Reading an antibody interface on a ribonuclease P protein

The binder covers a surface where a lysine-rich helix lies beside several strands, with exposed phenylalanines among the positive charges. The target is the ribonuclease P protein component from the Patescibacteria group, possibly a single domain of it, and the binder is an antibody Fv. Every structure and binding outcome here comes from computation, with nothing measured.

Target: MLPKENRLRLDKDIKTLFAKGKGVFGVICGIKYRSNHLSVSRFAVVVGIKVSKKAVVRNRLRRQIRAMLRQELEHFRPGYDLMILVRPAAVNQTRDEIQTDLLKNLKKTPVL

Starting binder: VH: EVQLQQSGAELVRPGALVKLSCKASGFTLRDSFIHWVKQRPEQGLELIGWIDAKDGETIYDPKFQDKASITADTSSNTAYLQLSSLTSEDTAVYYCARWVDYTLKYWGQGTTLTVSS VL: DIKMTQSPSSMSASLGESVTITCKASRDVFDFLSWYQQKPWKSPKTLIYYADNLEDGVPSRFSGSGSGQDYSLTISSLESDDTATYYCLQLFSELGTFGSGTKLELK

Structure prediction before any mutation:
């Protein structure tokens, strides 16, 4: 579970990140990212209804990705807001496959 | 009721500078992203760029980076598009549009700019 | 930047027919794609947002579909009022990209 300070939660901040952020295009996940001028980096994990109509599946994916982000947290540079956009393809992927794609695409951002 | 009211038609000479306005009503411009869109006669829609009215940050399509300047005045609730060094290629209708929930939801009525020698 | 390939550029169809307009993005736009209707001398009007959500007040004969790079607008039971030019717009990247437009005329 991500620490509270590393959670991007305010609707205004999420919309600003989406509108102004640069995109990275992954097979399983997309990433939007932007400088935030804070002493920490913050993450939002977005799993829409098009990924799965089952809330239990969407919540499982959110927990898995947040756990992956927490595992790497000490390696992240501060000062960025990031949105992890989960694609429908994630439903049929193993934890390792999701983690590999996520980290590959995070390394294309300044946060790693 | 959300509205974007744009300034009236302009007829200008080549080489001139023009400033088009887009006045917001029914919402606070400061909390908005305003896009500007160009449409030449019988042509499609092109994004010029947009502004975050809160802090004045702008993003431009590279093809308009030396042509267009987008500003916002939150005290008058008005966004502006300035076009410089006008040529016949700038003859177009210019729209402002408000980004809401990941789409351009509200549109101004458009301003016709004619650049004629 | 993301290229949008819209097709066809124009079409004619009869009242009551169904037509489909397509947009292909050069990269995944994560369903952040909208469809607009523009009548002559009018500003664009939003029809569909987030690929398949119908904007309030838009008739249900308009529908959107697609994901990833491939998106479609379908207009069923065409009416005379549907004569217009239709555009897609992706807003996933920091600067969006319009499709080139599809001019729809009724026979």
């Amino acid at each position: 579970m991500l620490p509270k300070e590393n959670r991007l939660r305010l609707d205004k901040d999420i919309k600003t990140l989406f509108a102004k952020g640069k995109g990275v295009f992954g097979v399983i996940c997309g990433i939007k990212y932007r400088s935030n001028h804070l002493s920490v980096s913050r993450f939002a994990v977005v799993v829409g209804i098009k990924v799965s109509k089952k809330a239990v599946v969407r919540n499982r994916l959110r927990r898995q990705i947040r756990a992956m982000l927490r595992q790497e947290l000490e390696h992240f540079r501060p000062g960025y807001d990031l949105m992890i956009l989960v694609r429908p393809a994630a439903v049929n992927q193993t934890r390792d496959e999701i983690q590999t794609d996520l980290l590959k695409n995070l390394k294309k951002t300044p946060v790693l | 009721e959300v509205q974007l009211q744009q300034s009236g038609a302009e007829l200008v000479r080549p080489g001139a500078l023009v400033k088009l306005s887009c006045k917001a009503s029914g919402f606070t411009l400061r909390d908005s992203f305003i896009h500007w869109v160009k449409q030449r006669p019988e042509q499609g829609l092109e994004l010029i760029g947009w502004i975050d009215a809160k802090d004045g940050e702008t993003i431009y399509d590279p093809k308009f980076q030396d042509k267009a300047s987008i500003t916002a005045d939150t005290s008058s609730n008005t966004a502006y598009l300035q076009l410089s060094s006008l040529t016949s290629e700038d003859t177009a209708v210019y729209y402002c549009a408000r980004w809401v929930d990941y789409t351009l939801k509200y549109w101004g009525q458009g301003t016709t700019l004619t650049v004629s020698s | 930047d993301i290229k949008m390939t819209q097709s066809p550029s124009s079409m004619s169809a009869s009242l009551g027919e169904s037509v489909t307009i397509t947009c292909k993005a050069s990269r995944d736009v994560f369903d952040f794609l909208s469809w607009y209707q523009q009548k002559p001398w009018k500003s664009p009007k939003t029809l569909i947002y987030y690929a398949d959500n119908l904007e309030d007040g838009v008739p249900s004969r308009f529908s959107g579909s697609g994901s990833g790079q491939d998106y479609s607008l379908t207009i069923s039971s065409l009416e005379s009022d549907d004569t217009a030019t239709y555009y897609c717009l992706q807003l996933f990247s920091e600067l969006g990209t319009f499709g080139s437009g599809t001019k729809l005329e009724l026979k």

Numbering runs sequentially along each chain, without a standard antibody scheme. Each mutant is built on the reference, meaning the best design so far, and compared with it.

We begin with heavy-chain F33Y, in CDR-H1, where the phenylalanine rests on T16 and A19 of the target helix. If this replacement is made, binding is expected to be much poorer. The tyrosine hydrogen-bonds to target T16 and packs on A19 and K20, but heavy-chain W99 loses target K15 and F18. The added hydroxyl may gain its bond at the expense of neighboring packing.

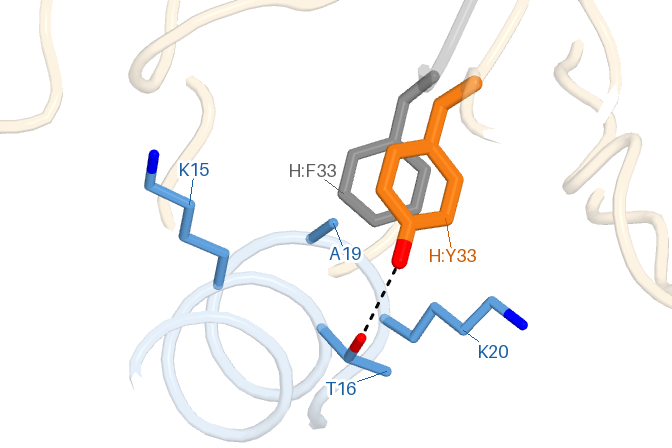
Heavy-chain F33Y near target K15, T16, A19 and K20, with the old side chain gray, the new one orange and the target blue. Here and below, any dashes link polar atoms that lie close in one sampled model; the discussion ignores those that don't recur across predictions.

Heavy-chain D55E lengthens a CDR-H2 acid that forms a salt bridge with target K20. In simulations of the complex, this mutant is predicted to bind far less favorably than the reference. The bridge survives, while light-chain Y50 and F92 lose packing on target K50 and F18, respectively. The local contacts do not explain so large a loss.

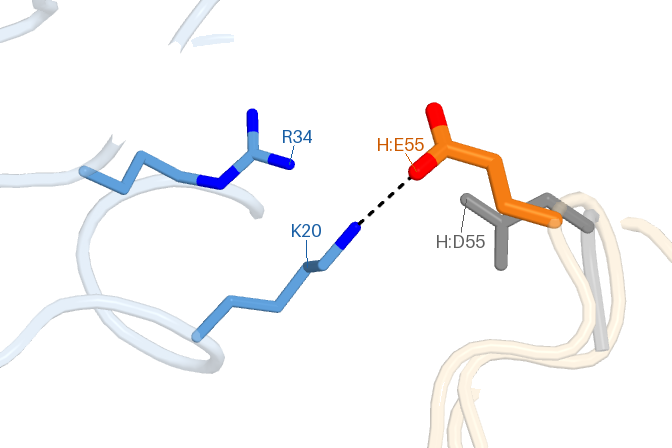
Heavy-chain D55E with target K20 and R34.

Next comes heavy-chain Y102I with light-chain D28E. The CDR-H3 tyrosine packs on target F18, and the CDR-L1 aspartate pairs with target R87. With these replacements, predicted binding comes out much weaker. Both contacts persist, and the glutamate adds packing on target F25 and R87, but heavy-chain W50 and E57 lose packing on the helix. The fit may be disturbed, though we cannot say by which replacement.

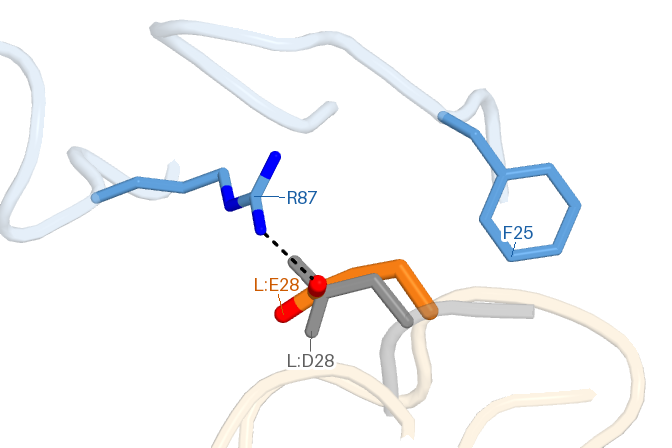
Light-chain D28E with target F25 and R87.

Heavy-chain E57K reverses the charge of a CDR-H2 residue that packs on target K20 and forms salt bridges with K20 and R34. My read is a probable large loss in predicted affinity. The complex has no reliable modelled arrangement. A lysine facing two positive side chains presumably turns attraction into repulsion.

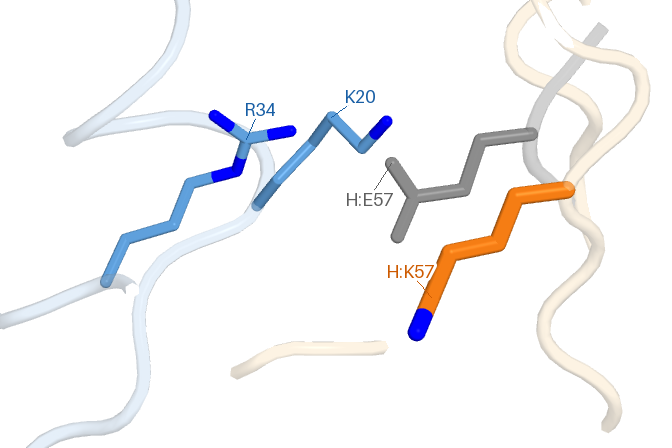
Heavy-chain E57K with target K20 and R34.

Light-chain E94I changes a CDR-L3 glutamate that only grazes target A19 through K22, along with K32. If it is made, binding is expected to be better. The isoleucine packs on target K20 and G21 at the end of the helix, and the backbone hydrogen bond to target K50 passes from light-chain Y50 to G66. Close packing by an uncharged residue plausibly serves better than an acid with no firm partner. This mutant becomes the reference.

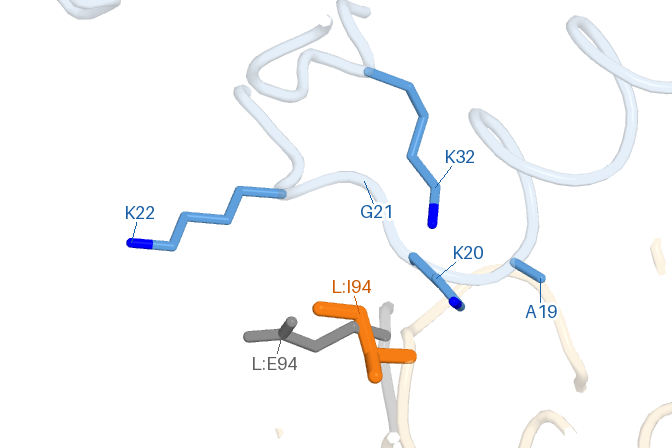
Light-chain E94I with target A19, K20, G21, K22 and K32.

Now take heavy-chain D55G/Y102F with light-chain F30W. In the reference, D55 pairs with target K20, Y102 lies on target K15 and F18, and F30 contacts target F25, G30, L85 and R87. In simulations, this mutant is computed to bind far less favorably, and its placement is uncertain. The missing acid, the missing hydroxyl or the bulkier ring could each be responsible.

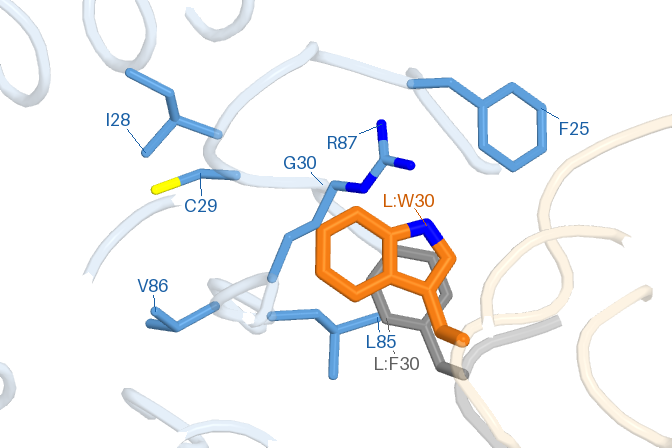
Light-chain F30W with target F25, G30, L85, R87 and their neighbors.

Light-chain D52N neutralizes a CDR-L2 aspartate that forms a salt bridge with target K50. With it, predicted binding comes out about equal to the reference, which stays. The asparagine hardly reaches the lysine, so this bridge seems to contribute little. Exposed ion pairs often add little, because water competes for both partners.

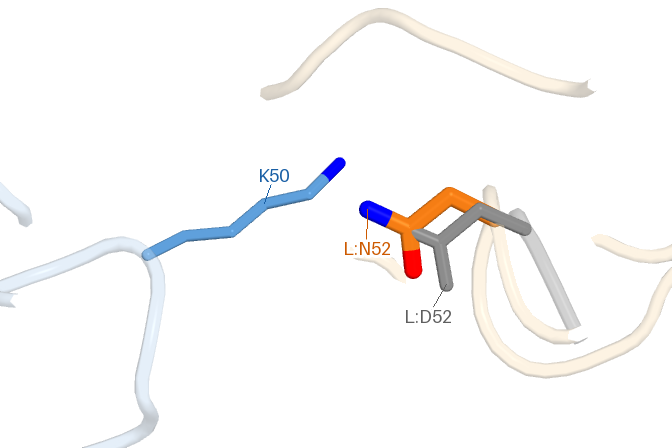
Light-chain D52N with target K50.

Heavy-chain E57V/Y102L puts aliphatic residues in place of the acid facing target K20 and R34 and the ring on target K15 and F18. I read this as a probable steep drop in predicted affinity. No dependable pose emerges. Losing the acid fits the E57K result, but the leucine may also contribute.

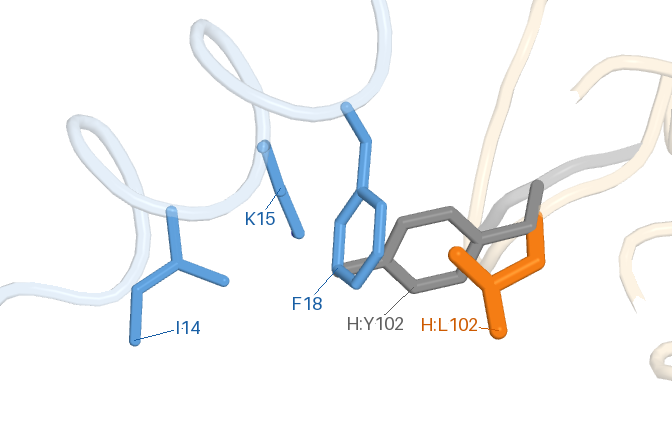
Heavy-chain Y102L with target I14, K15 and F18.

Light-chain R27L/D31N alters two CDR-L1 residues: the arginine packs on target F25, and the aspartate packs and pairs with target K50. If both replacements are made, binding is expected to be better. The leucine keeps the F25 contact, while the asparagine only brushes K50 and light-chain G66 loses its hydrogen bond there. These contacts do not explain the gain, though again a bridge to K50 appears dispensable. Both replacements enter the reference.

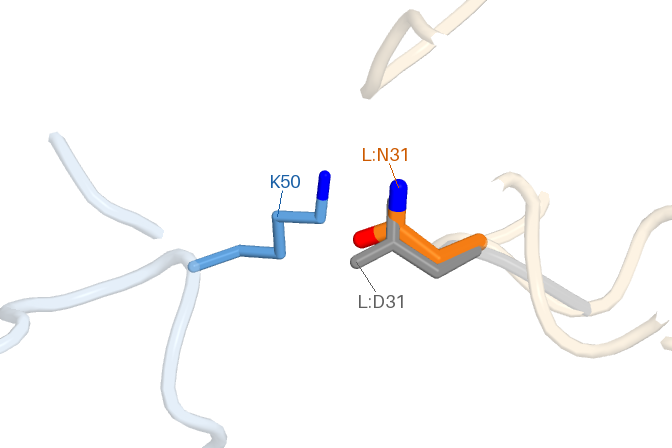
Light-chain D31N with target K50.

Consider light-chain L27R/Y50K/I94Q. The leucine sits on target F25, the CDR-L2 tyrosine by now has no steady contact, and the isoleucine lies on target K20 and G21. In simulations, this mutant is predicted to bind more favorably than the reference, and it takes its place. The restored arginine packs on F25, the new lysine finds no steady partner, and light-chain G66 regains its bond to target K50. The glutamine keeps the isoleucine's packing and adds a hydrogen bond to the backbone of target K20. That is an appealing explanation, but no mutant isolates it.

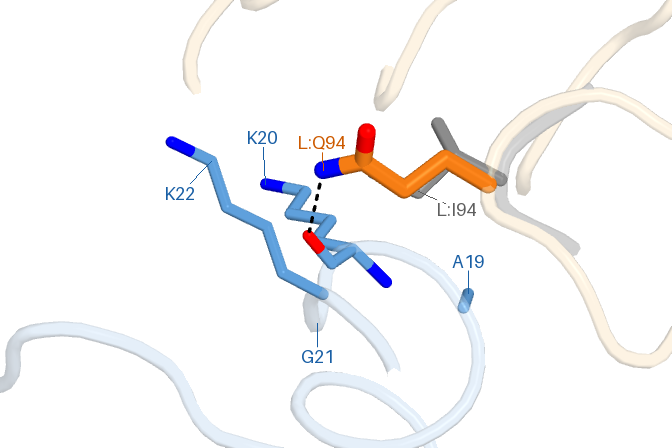
Light-chain I94Q with target A19, K20, G21 and K22.

We turn to heavy-chain W50V with light-chain F30I/Q94K. The tryptophan covers target A19 and K20, the phenylalanine contacts target F25, L85 and R87, and the glutamine meets target K20 and G21. With this set, predicted binding comes out far weaker. The antibody adopts a different pose, with the isoleucine on target E5, the lysine on target H37 and the valine without steady contact. Removing two rings while adding positive charge probably spoils the original fit.

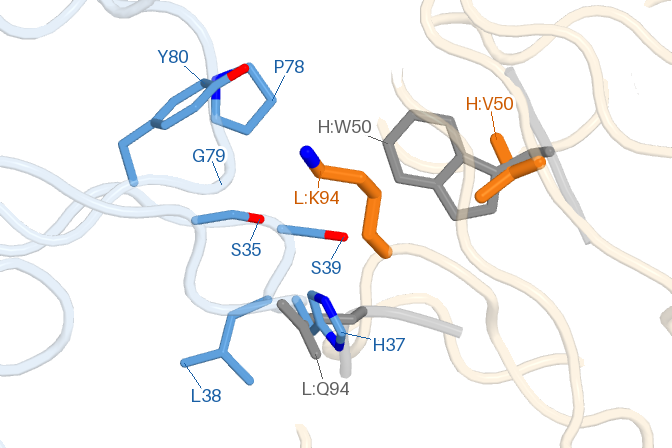
Light-chain Q94K and heavy-chain W50V near target S35, H37, L38 and Y80, with the old binder laid onto the new pose.

Light-chain L91I/F92G falls in CDR-L3. The leucine just grazes target F18, whereas the phenylalanine packs on target F18, F25, K32 and L85 and makes a backbone hydrogen bond with K32. My read is probably a large loss in computed affinity. The model cannot place the antibody reliably. Deleting so well-connected a ring is the likelier cause, although the two replacements are not separated.

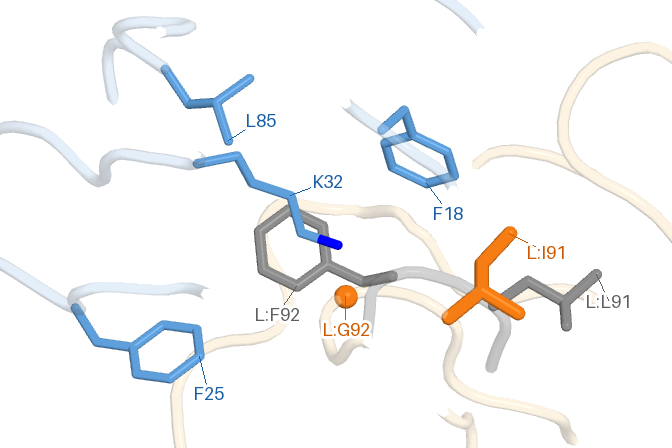
Light-chain L91I/F92G with target F18, F25, K32 and L85.

Light-chain L91Y enlarges that same leucine at the edge of target F18. If it is made, binding is expected to be comparable, so the reference stays. The tyrosine packs on F18 and gains a backbone hydrogen bond with target K32, but heavy-chain W50 and D52 lose packing on target A19 and K20, respectively. Gains and losses may simply cancel.

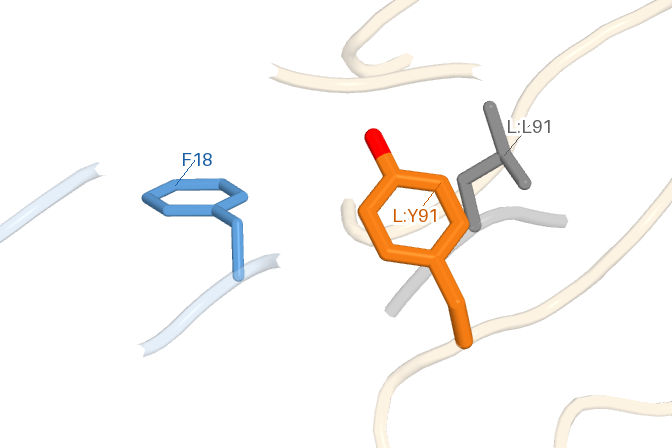
Light-chain L91Y with target F18.

Next is heavy-chain F33E with light-chain N31G/Q94L. The phenylalanine rests on target A19, the asparagine brushes target K50, and the glutamine bonds to the backbone of target K20. In simulations, this mutant is predicted to bind much less favorably, with no trustworthy pose. A charge against alanine's methyl group could be costly, as could the lost hydrogen bond or a more flexible CDR-L1.

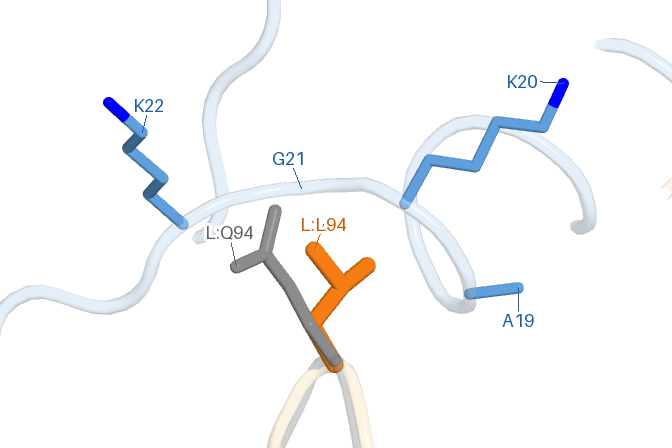
Light-chain Q94L with target A19, K20, G21 and K22, the mutant laid onto the earlier design's pose.

Light-chain F92D on its own replaces the ring among target F18, F25, K32 and L85. With it, predicted binding comes out far weaker, and the model settles on no reliable pose. Although K32 offers a positive charge, this patch is largely nonpolar and probably needs a large hydrophobic partner. That would also account for the mutant carrying F92G.

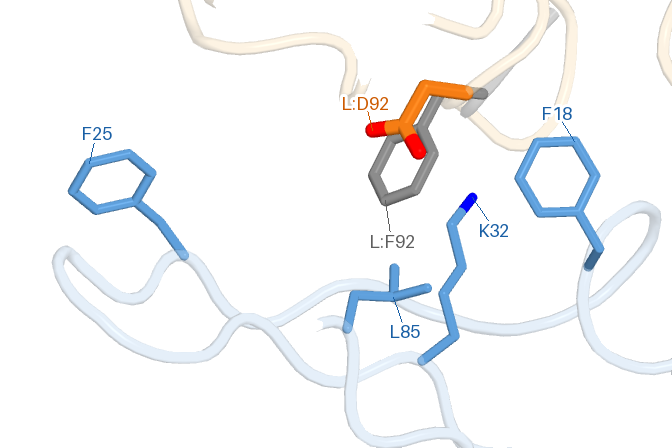
Light-chain F92D with target F18, F25, K32 and L85.

Heavy-chain D55S/Y102F with light-chain Q94E changes the acid paired with target K20, the tyrosine on target K15 and F18, and the glutamine on target K20 and G21. I read it as a probable major loss in predicted affinity. The placement is again uncertain. Reinstating the starting glutamate may hurt, but the heavy-chain replacements resemble those in the mutant carrying D55G and are equally suspect.

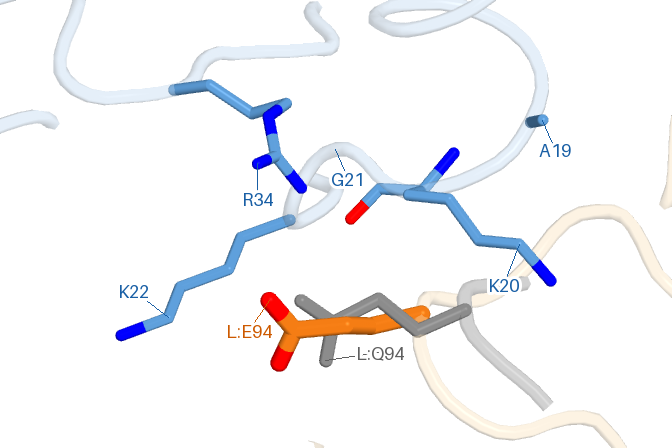
Light-chain Q94E with target A19, K20, G21, K22 and R34.

Now combine heavy-chain D101P with light-chain D28E/L91T. The CDR-H3 aspartate pairs with target K15, the CDR-L1 aspartate pairs with target R87, and the leucine grazes target F18. If these replacements are made, binding is expected to be much poorer. The pose shifts: the proline merely packs on K15, the glutamate scarcely reaches R87, and the threonine brushes F18 and A19. Losing both salt bridges may explain this, and proline could also reshape its loop.

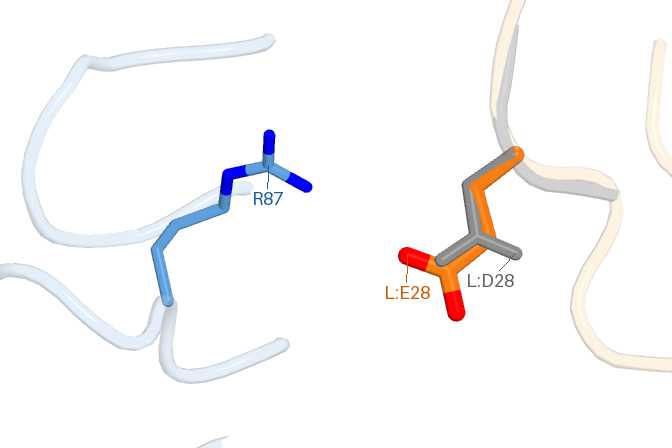
Light-chain D28E with target R87, the old binder laid onto the new pose.

Heavy-chain D101P/Y102T with light-chain D28H removes the same two acids, which face target K15 and R87, along with the ring on target K15 and F18. In simulations, this mutant is computed to bind far less favorably and cannot be placed with confidence. Lost charge pairing and lost aromatic packing plausibly add up, though their shares are unknown.

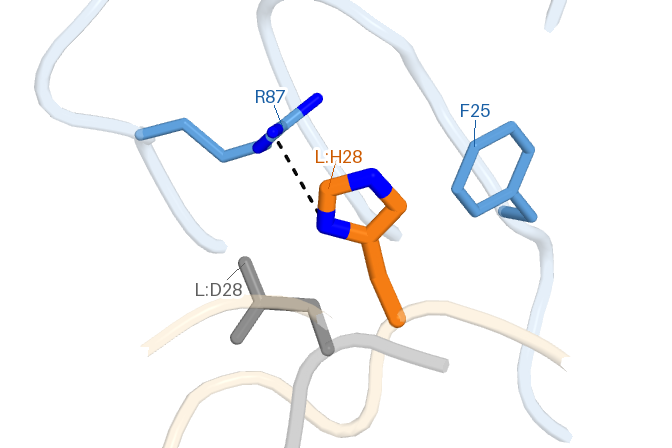
Light-chain D28H with target F25 and R87.

The best design overall is the reference produced by light-chain L27R/Y50K/I94Q. It differs from the start by light-chain D31N/Y50K/E94Q, has a confidently modelled interface, and is predicted to bind far better.

Final binder: VH: EVQLQQSGAELVRPGALVKLSCKASGFTLRDSFIHWVKQRPEQGLELIGWIDAKDGETIYDPKFQDKASITADTSSNTAYLQLSSLTSEDTAVYYCARWVDYTLKYWGQGTTLTVSS VL: DIKMTQSPSSMSASLGESVTITCKASRDVFNFLSWYQQKPWKSPKTLIYKADNLEDGVPSRFSGSGSGQDYSLTISSLESDDTATYYCLQLFSQLGTFGSGTKLELK

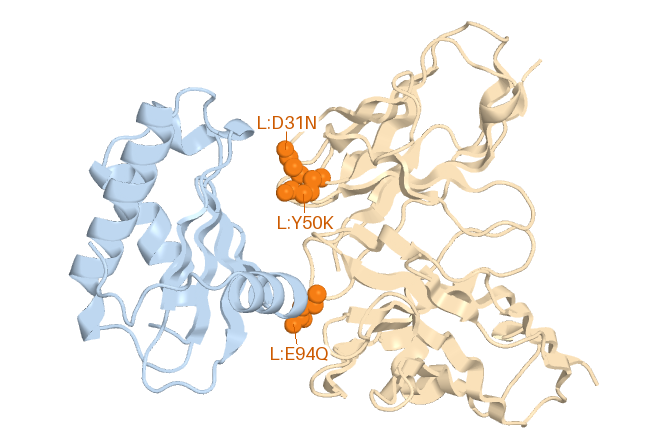
The whole final complex, with the target pale blue, the binder pale orange and the side chains that differ from the start as orange spheres.

For this target, the predictions favor aromatic packing flanked by well-placed acids. Light-chain F92 supplies a large nonpolar ring for target F18, F25 and L85, and heavy-chain F33 suits A19 better than tyrosine does. Heavy-chain W50, W99 and Y102 and light-chain F30 complete the packing, although none is tested alone. Around target K20 and R34, the predictions favor glutamate at heavy-chain 57 and the short aspartate at heavy-chain 55. Heavy-chain D101 and light-chain D28, facing target K15 and R87, also seem worth keeping, on the evidence of combined replacements only.

At light-chain 94, the favored residue is uncharged and packs on target K20 and G21, with glutamine also reaching the backbone. Salt bridges to target K50 appear optional, and light-chain 91 tolerates tyrosine. The predictions argue against positive charge at heavy-chain 57, a small or acidic residue at light-chain 92, and any assumption that a conservative replacement or an extra contact must be safe.